The target was a DUF488 domain-containing protein with the sequence: MKLNLHTYRYGEADRLPGLSIGVARFLPRNIRRENYFSKGYFEIWLPLLAPGRELVAAYRKHDISHEAFASRYRKEMKENAPAQVIRLLAAQARHARINLGCFCEDASRCHRSVLATLIEEAAAAFPGGPEPRASHRPVPVHGFASPACSMPEIED

The starting design was a 93-residue minibinder with the sequence: GKLEEALEQLEKKYESGLEVLKQIKDKKLRKKLEKKYDEFYKIAQETLEALAKEAEEDDDESSEEAFETVATPIMLMMQRIKEAFEKLAKKDQ

The predicted pose of the binder on its target:
Amino acid sequence: MKLNLHTYRYGEADRLPGLSIGVARFLPRNIRRENYFSKGYFEIWLPLLAPGRELVAAYRKHDISHEAFASRYRKEMKENAPAQVIRLLAAQARHARINLGCFCEDASRCHRSVLATLIEEAAAAFPGGPEPRASHRPVPVHGFASPACSMPEIED
Amino acid sequence: GKLEEALEQLEKKYESGLEVLKQIKDKKLRKKLEKKYDEFYKIAQETLEALAKEAEEDDDESSEEAFETVATPIMLMMQRIKEAFEKLAKKDQ
Repeated sequence: MKLNLHTYRYGEADRLPGLSIGVARFLPRNIRRENYFSKGYFEIWLPLLAPGRELVAAYRKHDISHEAFASRYRKEMKENAPAQVIRLLAAQARHARINLGCFCEDASRCHRSVLATLIEEAAAAFPGGPEPRASHRPVPVHGFASPACSMPEIED
Repeated sequence: GKLEEALEQLEKKYESGLEVLKQIKDKKLRKKLEKKYDEFYKIAQETLEALAKEAEEDDDESSEEAFETVATPIMLMMQRIKEAFEKLAKKDQ
């Protein structure tokens, strides 16, 4: 049985079923607190699941590959607080749909896809947990950091 | 303090969801859901406790912020599980 776990891009949250969770480091600009969900960003904001500042900076400078970025992000998520929240999200996804959101266009180059894998791994460790979903998403070799801090550029 | 208040609120929401689970007539499904729900409840308690402990040990603002930013969402997560149970109870009628 698969977890009910998905990713999305900011802008879609108010049209998705389930609980939409923003995992970017920064809040959207020029949005009142009460409007984050109605503007499609998230219902819940969990920045402790975003990559740390040094990691984002290194990736933006092209000092590390996507593989290195993902490996270091996984290491950051082994710290006690994020690891506990990942277990919590795994337990939630066994009951109800959750969606992981960020500014990034390409989920495959974003930490939210690595986070989804971490949540699936945590769920597999529960007694009687679901079988791990086969992951077919390729790990990009090159590219930009999936920025917790991408600022939206809107072409109307 | 804040941890005790959060644990108390969590317990009340947990009990509210158990009441909805009792309305699910399919006994096999109900028992499976109860096991997973109890597991979520335990993990939620552990999460609150771990974050509160880190806030005490670190004077770092990020540790204090982590507890505050997770406690309220946990209550919303409980509500969404309860809503999932309500949908199942209606289908079971």

The site centred on a target helix carrying L88, L89, A91 and Q92, with R94 and H95 at one end and A81 at the other. Binder helix 2 ran along it, while binder helix 3 also reached neighbouring target residues L19, E43 and I44. All structures and binding effects described here were predicted computationally, and none is an experimental result. Each step changed binder residues in the template, the best design up to that point.

The first step combined E46->K and L51->F in helix 2. E46 had formed a salt bridge with target R87, and L51 had rested on target A81. The variant outperformed the start in silico and became the template. K46 only grazed target Q84, but F51 spread across target L48, A81 and V85, and binder T47 gained a hydrogen bond to target Q84. Wider hydrophobic coverage may have outweighed the lost salt bridge.

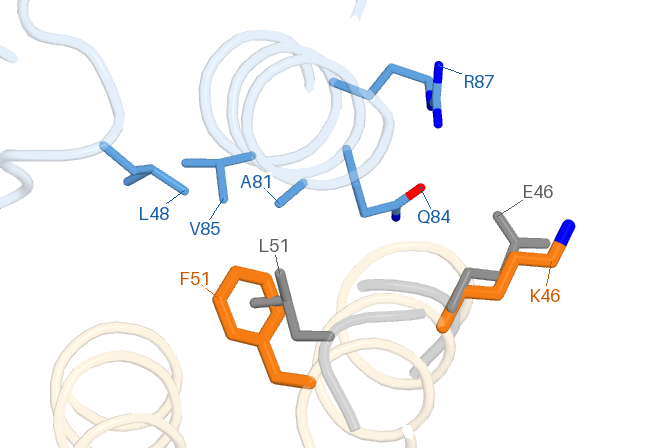
E46->K and L51->F, with old side chains gray, new ones orange, and target L48, A81, Q84, V85 and R87 blue. Only one of the repeated predictions is pictured each time, with dashes for its possible hydrogen bonds; the discussion ignores those that don't recur across predictions.

In helix 3, M77->E and I81->N replaced a methionine lying against target L88 and Q92 and an isoleucine against target Q92 and H95. The predicted effect was strongly negative, and the binder could no longer be placed reliably. Burying a charge beside target leucines was probably costly, although the polar residue at 81 may have contributed.

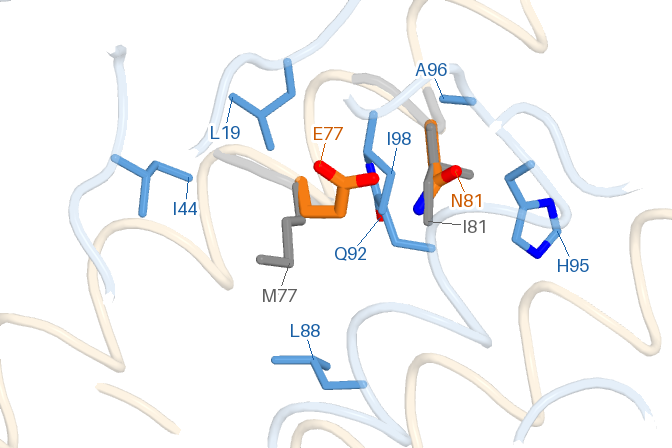
M77->E and I81->N laid onto the earlier pose, near target L88, Q92 and H95.

The next step made P73->L and M77->L. The proline had touched target I44, and the methionine target L88 and Q92. The modelled interface improved, and both changes entered the template. L73 added contact with target L46, and L77 with target L19 and L89. The leucines plausibly filled this hydrophobic patch better, and removing a proline may have steadied helix 3, but neither change was tested alone.

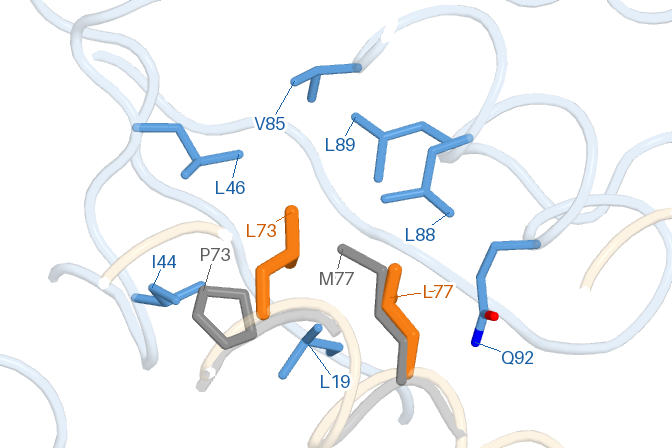
P73->L and M77->L with target L19, I44, L46, L88, L89 and Q92.

F40->A and I43->Y altered helix 2, where F40 had covered target L88, A91 and Q92, and I43 had met target R87, L88 and F126. This pair underperformed in silico. The binder shifted, and both new residues touched target A91 while neither reached L88. Binder L77 also lost target L88 and L89, suggesting that poorer coverage of these leucines was the cost.

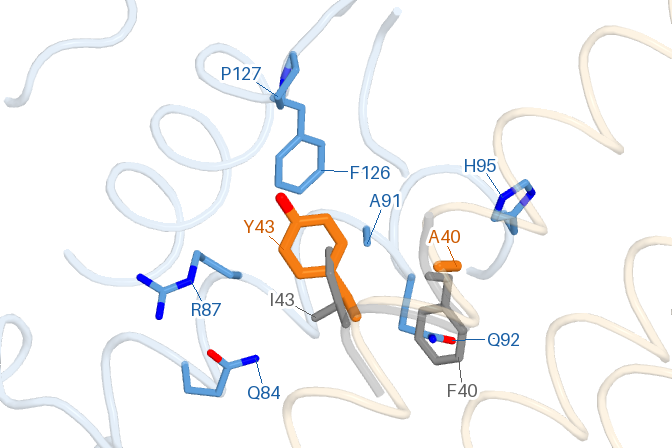
F40->A and I43->Y with target R87, A91, Q92 and F126.

K36->F in helix 2 was paired with L76->V in helix 3. K36 had contacted target M1 and the like-charged R94 and made a backbone hydrogen bond with target H95, while L76 had lain on target L19 and I44. The modelled interface deteriorated sharply. V76 kept both partners, whereas F36 settled against target A91 and H95. Binder Y37 lost its hydrogen bond to target H95, and binder E39 its salt bridge to target R94, so the ring may have disturbed this polar cluster.

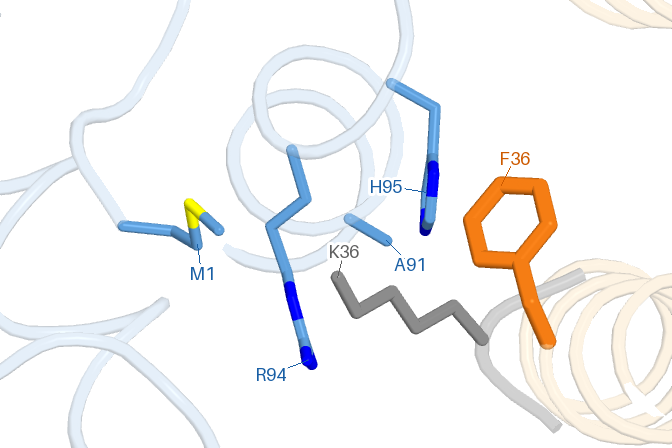
K36->F with target M1, A91, R94 and H95.

E39->K and L77->V came next. E39 had paired with target R94, and L77 had sat among target L19, L88, L89 and Q92. The variant fell far below the template in silico. K39 lay against target F126, and V77 retained only target Q92, with binder L73 taking over target L88 and L89. A second lysine near target R94 may have been repelled, and β-branched valine may have suited the helix poorly.

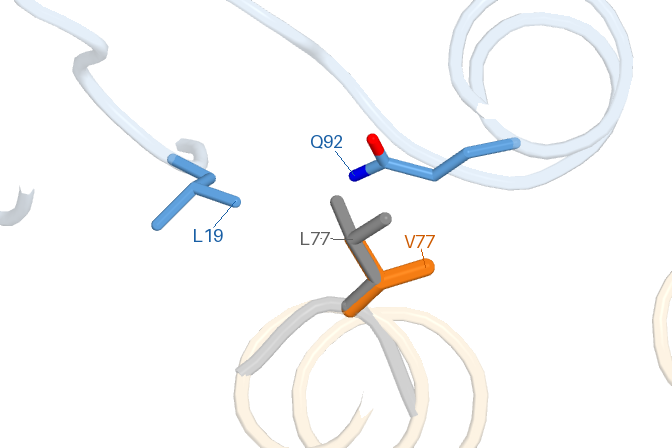
L77->V with target L19 and Q92, the old binder laid onto the new pose.

A44->K and T69->W changed two lightly engaged residues, A44 in helix 2 near target L88 and T69 in helix 3 near the target loop at I44, W45 and L46. A large negative effect was predicted. W69 leaned on target W45 and P47, K44 made little contact, and binder K36 lost its packing and its hydrogen bond. Added bulk at either position could have unsettled the fit.

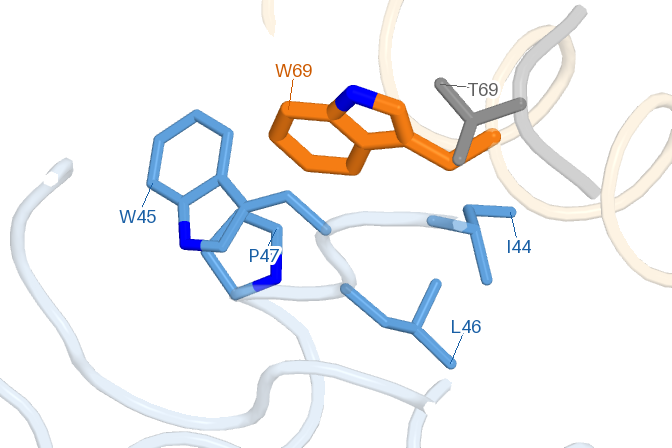
T69->W with target I44, W45, L46 and P47.

K36->D reversed the charge beside target R94, and T69->N replaced the threonine skimming the target loop around W45. The predicted effect was neutral, and the template was kept. D36 formed a salt bridge with target R94, and N69 hydrogen-bonded to the backbone of target W45. These bonds brought no evident gain, perhaps because exposed polar groups interact about as well with water.

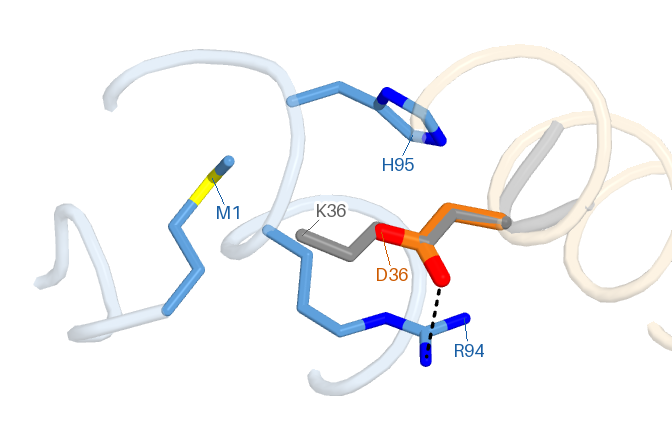
K36->D with target M1, R94 and H95.

A44->S and L77->A followed. A44 had only brushed target L88, whereas L77 had engaged target L19, L88, L89 and Q92. The variant roughly matched the template in silico. S44 remained marginal and A77 kept only target Q92, but binder L73 now reached target L88 and L89, which probably compensated for the smaller side chain.

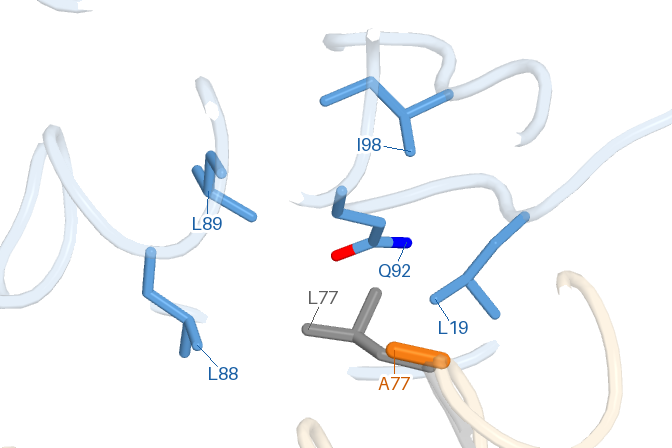
L77->A with target L19, L88, L89 and Q92.

I74->A shortened a helix 3 residue resting on target L88, while L77->M restored the starting residue where leucine had spanned target L19 to Q92 across the hydrophobic patch. The modelled interface was about as good as before. A74 had no stable contact, but M77 held target L88, L89 and Q92. The isoleucine appeared dispensable while its neighbours covered target L88.

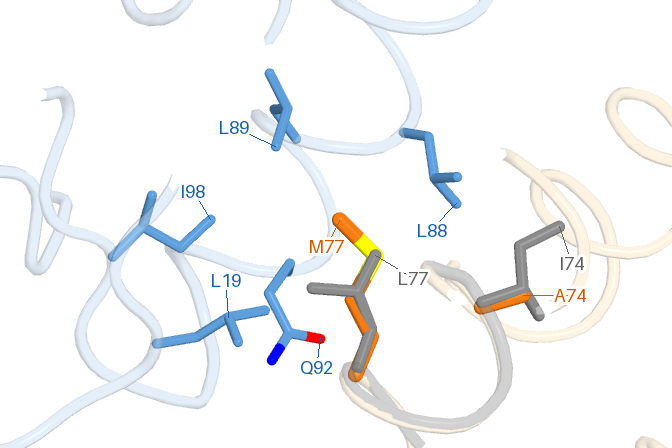
I74->A and L77->M with target L19, L88, L89 and Q92.

K36->S and E39->F replaced both charged residues facing target R94, the lysine that lay against it and the glutamate that paired with it. Little difference was predicted. S36 hydrogen-bonded to target H95, and F39 found target F126 and P127. The salt bridge thus seemed replaceable, possibly offset by the new nonpolar contact and the removal of a like charge.

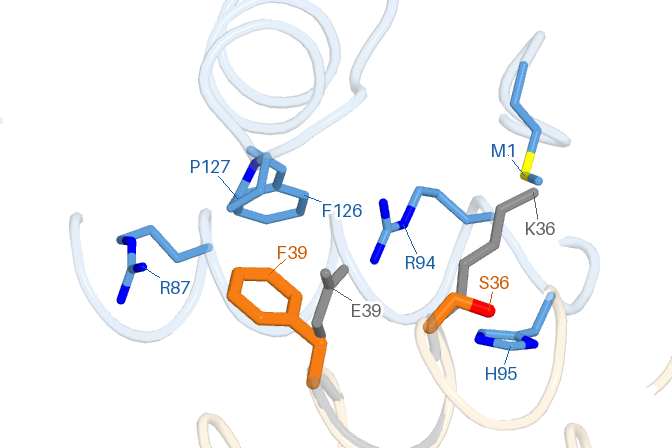
K36->S and E39->F with target R94, H95, F126 and P127.

L73->M and L77->G changed the leucine on target I44 and L46 and the one on target L19, L88, L89 and Q92. In silico, the result was about level with the template. G77 made almost no contact, but M73 extended to target I21 and L89 while keeping the earlier partners. Positions 73 and 77 again appeared to share the filling of one patch.

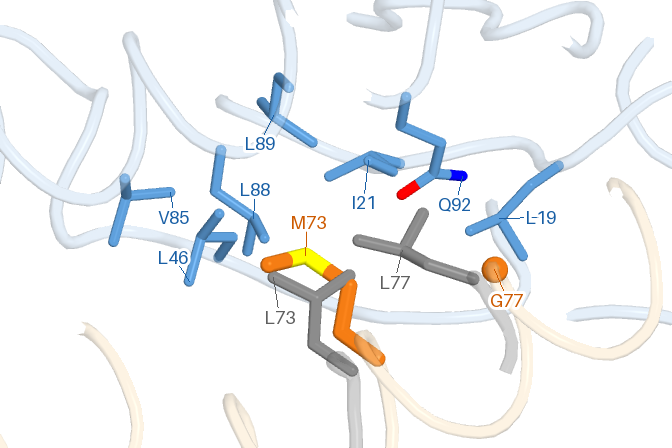
L73->M and L77->G with target L19, I21, L46, L89 and Q92.

K36->I was combined with T47->Y in helix 2. K36 had met target M1, R94 and H95, and T47 had hydrogen-bonded to target Q84. The variant underperformed by a wide margin in silico. I36 touched only target H95, and Y47 lay against target Q84, L88 and P132. The binder moved toward target F144 and lost contacts with target R87, R94 and H95. The large tyrosine may have forced this shift, though a role for the isoleucine could not be excluded.

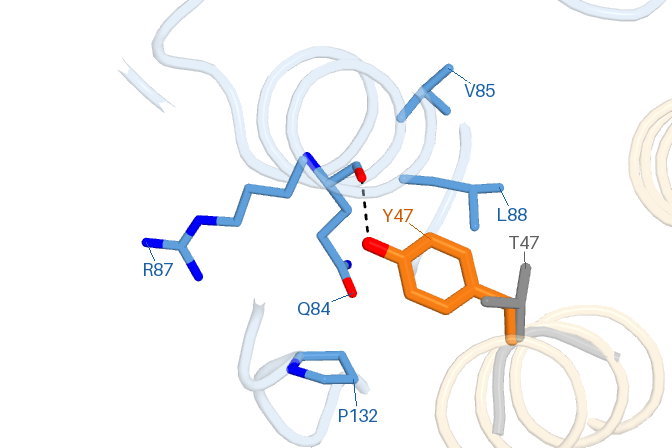
T47->Y with target Q84, L88 and P132, the old binder laid onto the new pose.

K36->L replaced the same lysine beside target R94, together with R80->A in helix 3. R80 had formed a salt bridge with target E43, hydrogen-bonded to the backbone of target G18 and lain along target L19. The predicted effect was negligible. L36 preserved contact with target R94 and H95, while A80 merely approached target Q92 and A96. The contacts did not explain why losing the arginine cost so little.

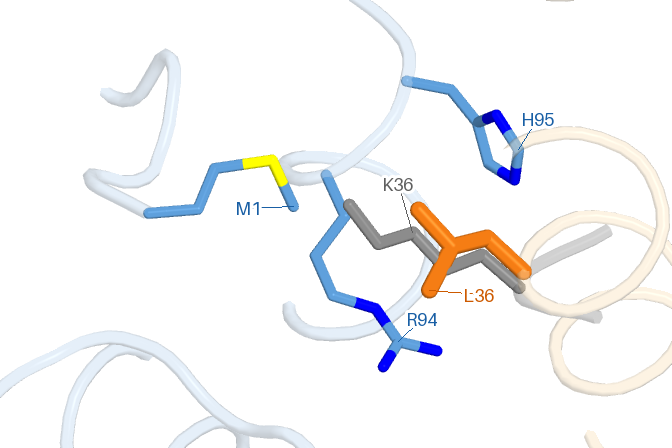
K36->L with target M1, R94 and H95.

V70->G and R80->E altered a helix 3 valine in slight contact with target V85 and the arginine paired with target E43. The modelled interface deteriorated severely, leaving no dependable pose. Since alanine had been tolerated at 80, the lost salt bridge was an unlikely sole cause. Repulsion from target E43, a helix loosened by glycine at 70, or both were more plausible.

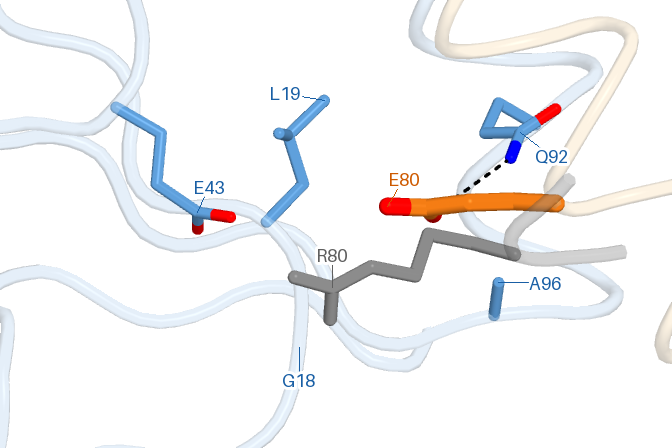
R80->E with target G18, L19 and E43.

Further along helix 3, I81->Y and F85->K replaced two residues that had pressed on target H95, with I81 also touching target Q92. The predicted effect was negative. Both new residues still met target H95, and K85 hydrogen-bonded to its backbone. However, Y81 missed target Q92, binder Y37 lost its hydrogen bond, and binder T47 left target Q84. The original hydrophobic pair may have seated the binder better.

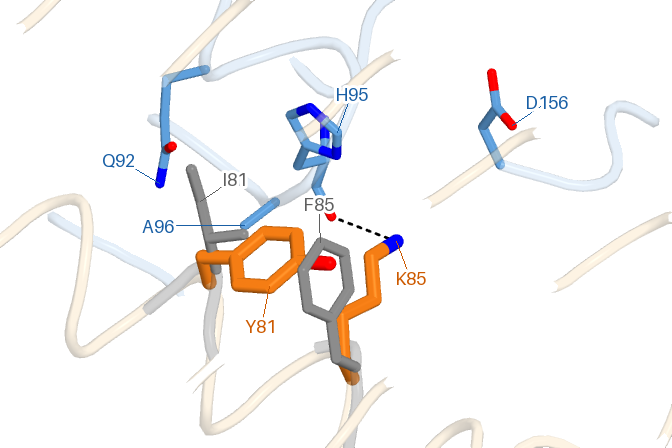
I81->Y and F85->K with target Q92, H95 and A96.

L76->I and R80->K changed the leucine on target L19 and I44 and the arginine on target G18, L19 and E43. The modelled interface neither improved nor deteriorated appreciably. Both new residues touched target L19, and K80 kept the salt bridge to target E43. Preserving hydrophobicity and charge was apparently enough, despite some lost packing nearby.

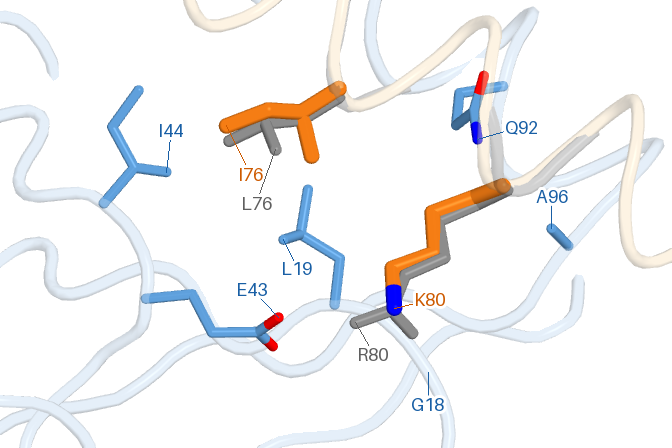
L76->I and R80->K with target G18, L19, E43 and I44.

F40->H and T69->M replaced the ring over target L88, A91 and Q92 and the threonine at the edge of the target loop around W45. The variant underperformed the template in silico. M69 reached target L46 and L48. H40 hydrogen-bonded to target Q92 and touched target A91 and H95, but no longer L88. As with alanine at 40, losing that hydrophobic contact was a likely cause, though neither change was isolated.

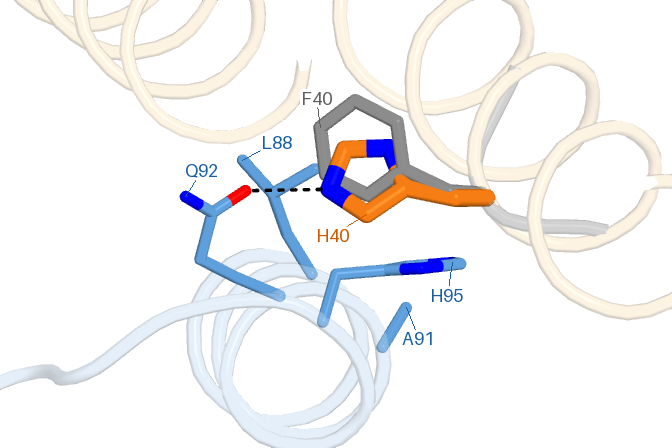
F40->H with target L88, A91, Q92 and H95.

The best design was the template from the third step, which carried E46->K, L51->F, P73->L and M77->L. It far outperformed the start in silico, and its interface was predicted with confidence. Its sequence was: GKLEEALEQLEKKYESGLEVLKQIKDKKLRKKLEKKYDEFYKIAQKTLEAFAKEAEEDDDESSEEAFETVATLIMLLMQRIKEAFEKLAKKDQ

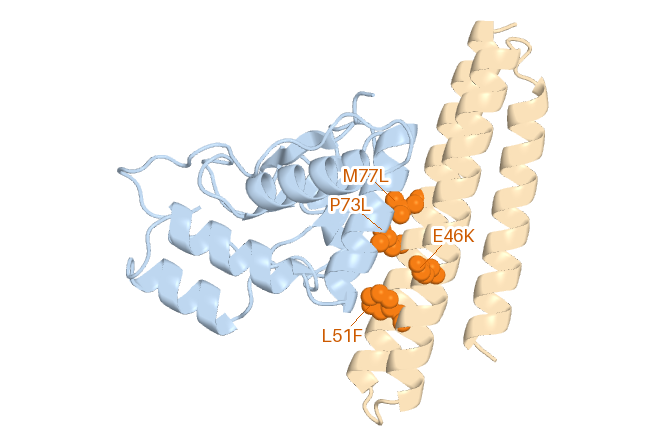
The final complex, with the target pale blue, the binder pale orange and side chains that differ from the start as orange spheres.

Overall, the predictions favored a binder that covered the target's hydrophobic surface around L88 and extended onto L46 and L48. Because changes came in pairs, the preferences of single positions remained inferences. On binder helix 2, the favored set was phenylalanine at 40, isoleucine at 43, a small hydrogen-bonding residue at 47 and a large hydrophobic one at 51. On helix 3, it was leucine or methionine at 73, leucine or isoleucine at 76, and hydrophobic residues at 81 and 85 against target H95. Position 77 accepted leucine or methionine, and even alanine or glycine when residue 73 filled in.

The salt bridges at binder positions 39, 46 and 80 appeared dispensable, and adding one at 36 brought no predicted gain. The predictions disfavored designs that loosened contact with target L88, made binder positions 77 and 81 polar, or introduced like charges at 39 near target R94 or at 80 near target E43. They also went against designs with tyrosine at 47, lysine at 44 alongside tryptophan at 69, phenylalanine or isoleucine at 36, glycine at 70, or valine at 76 or 77.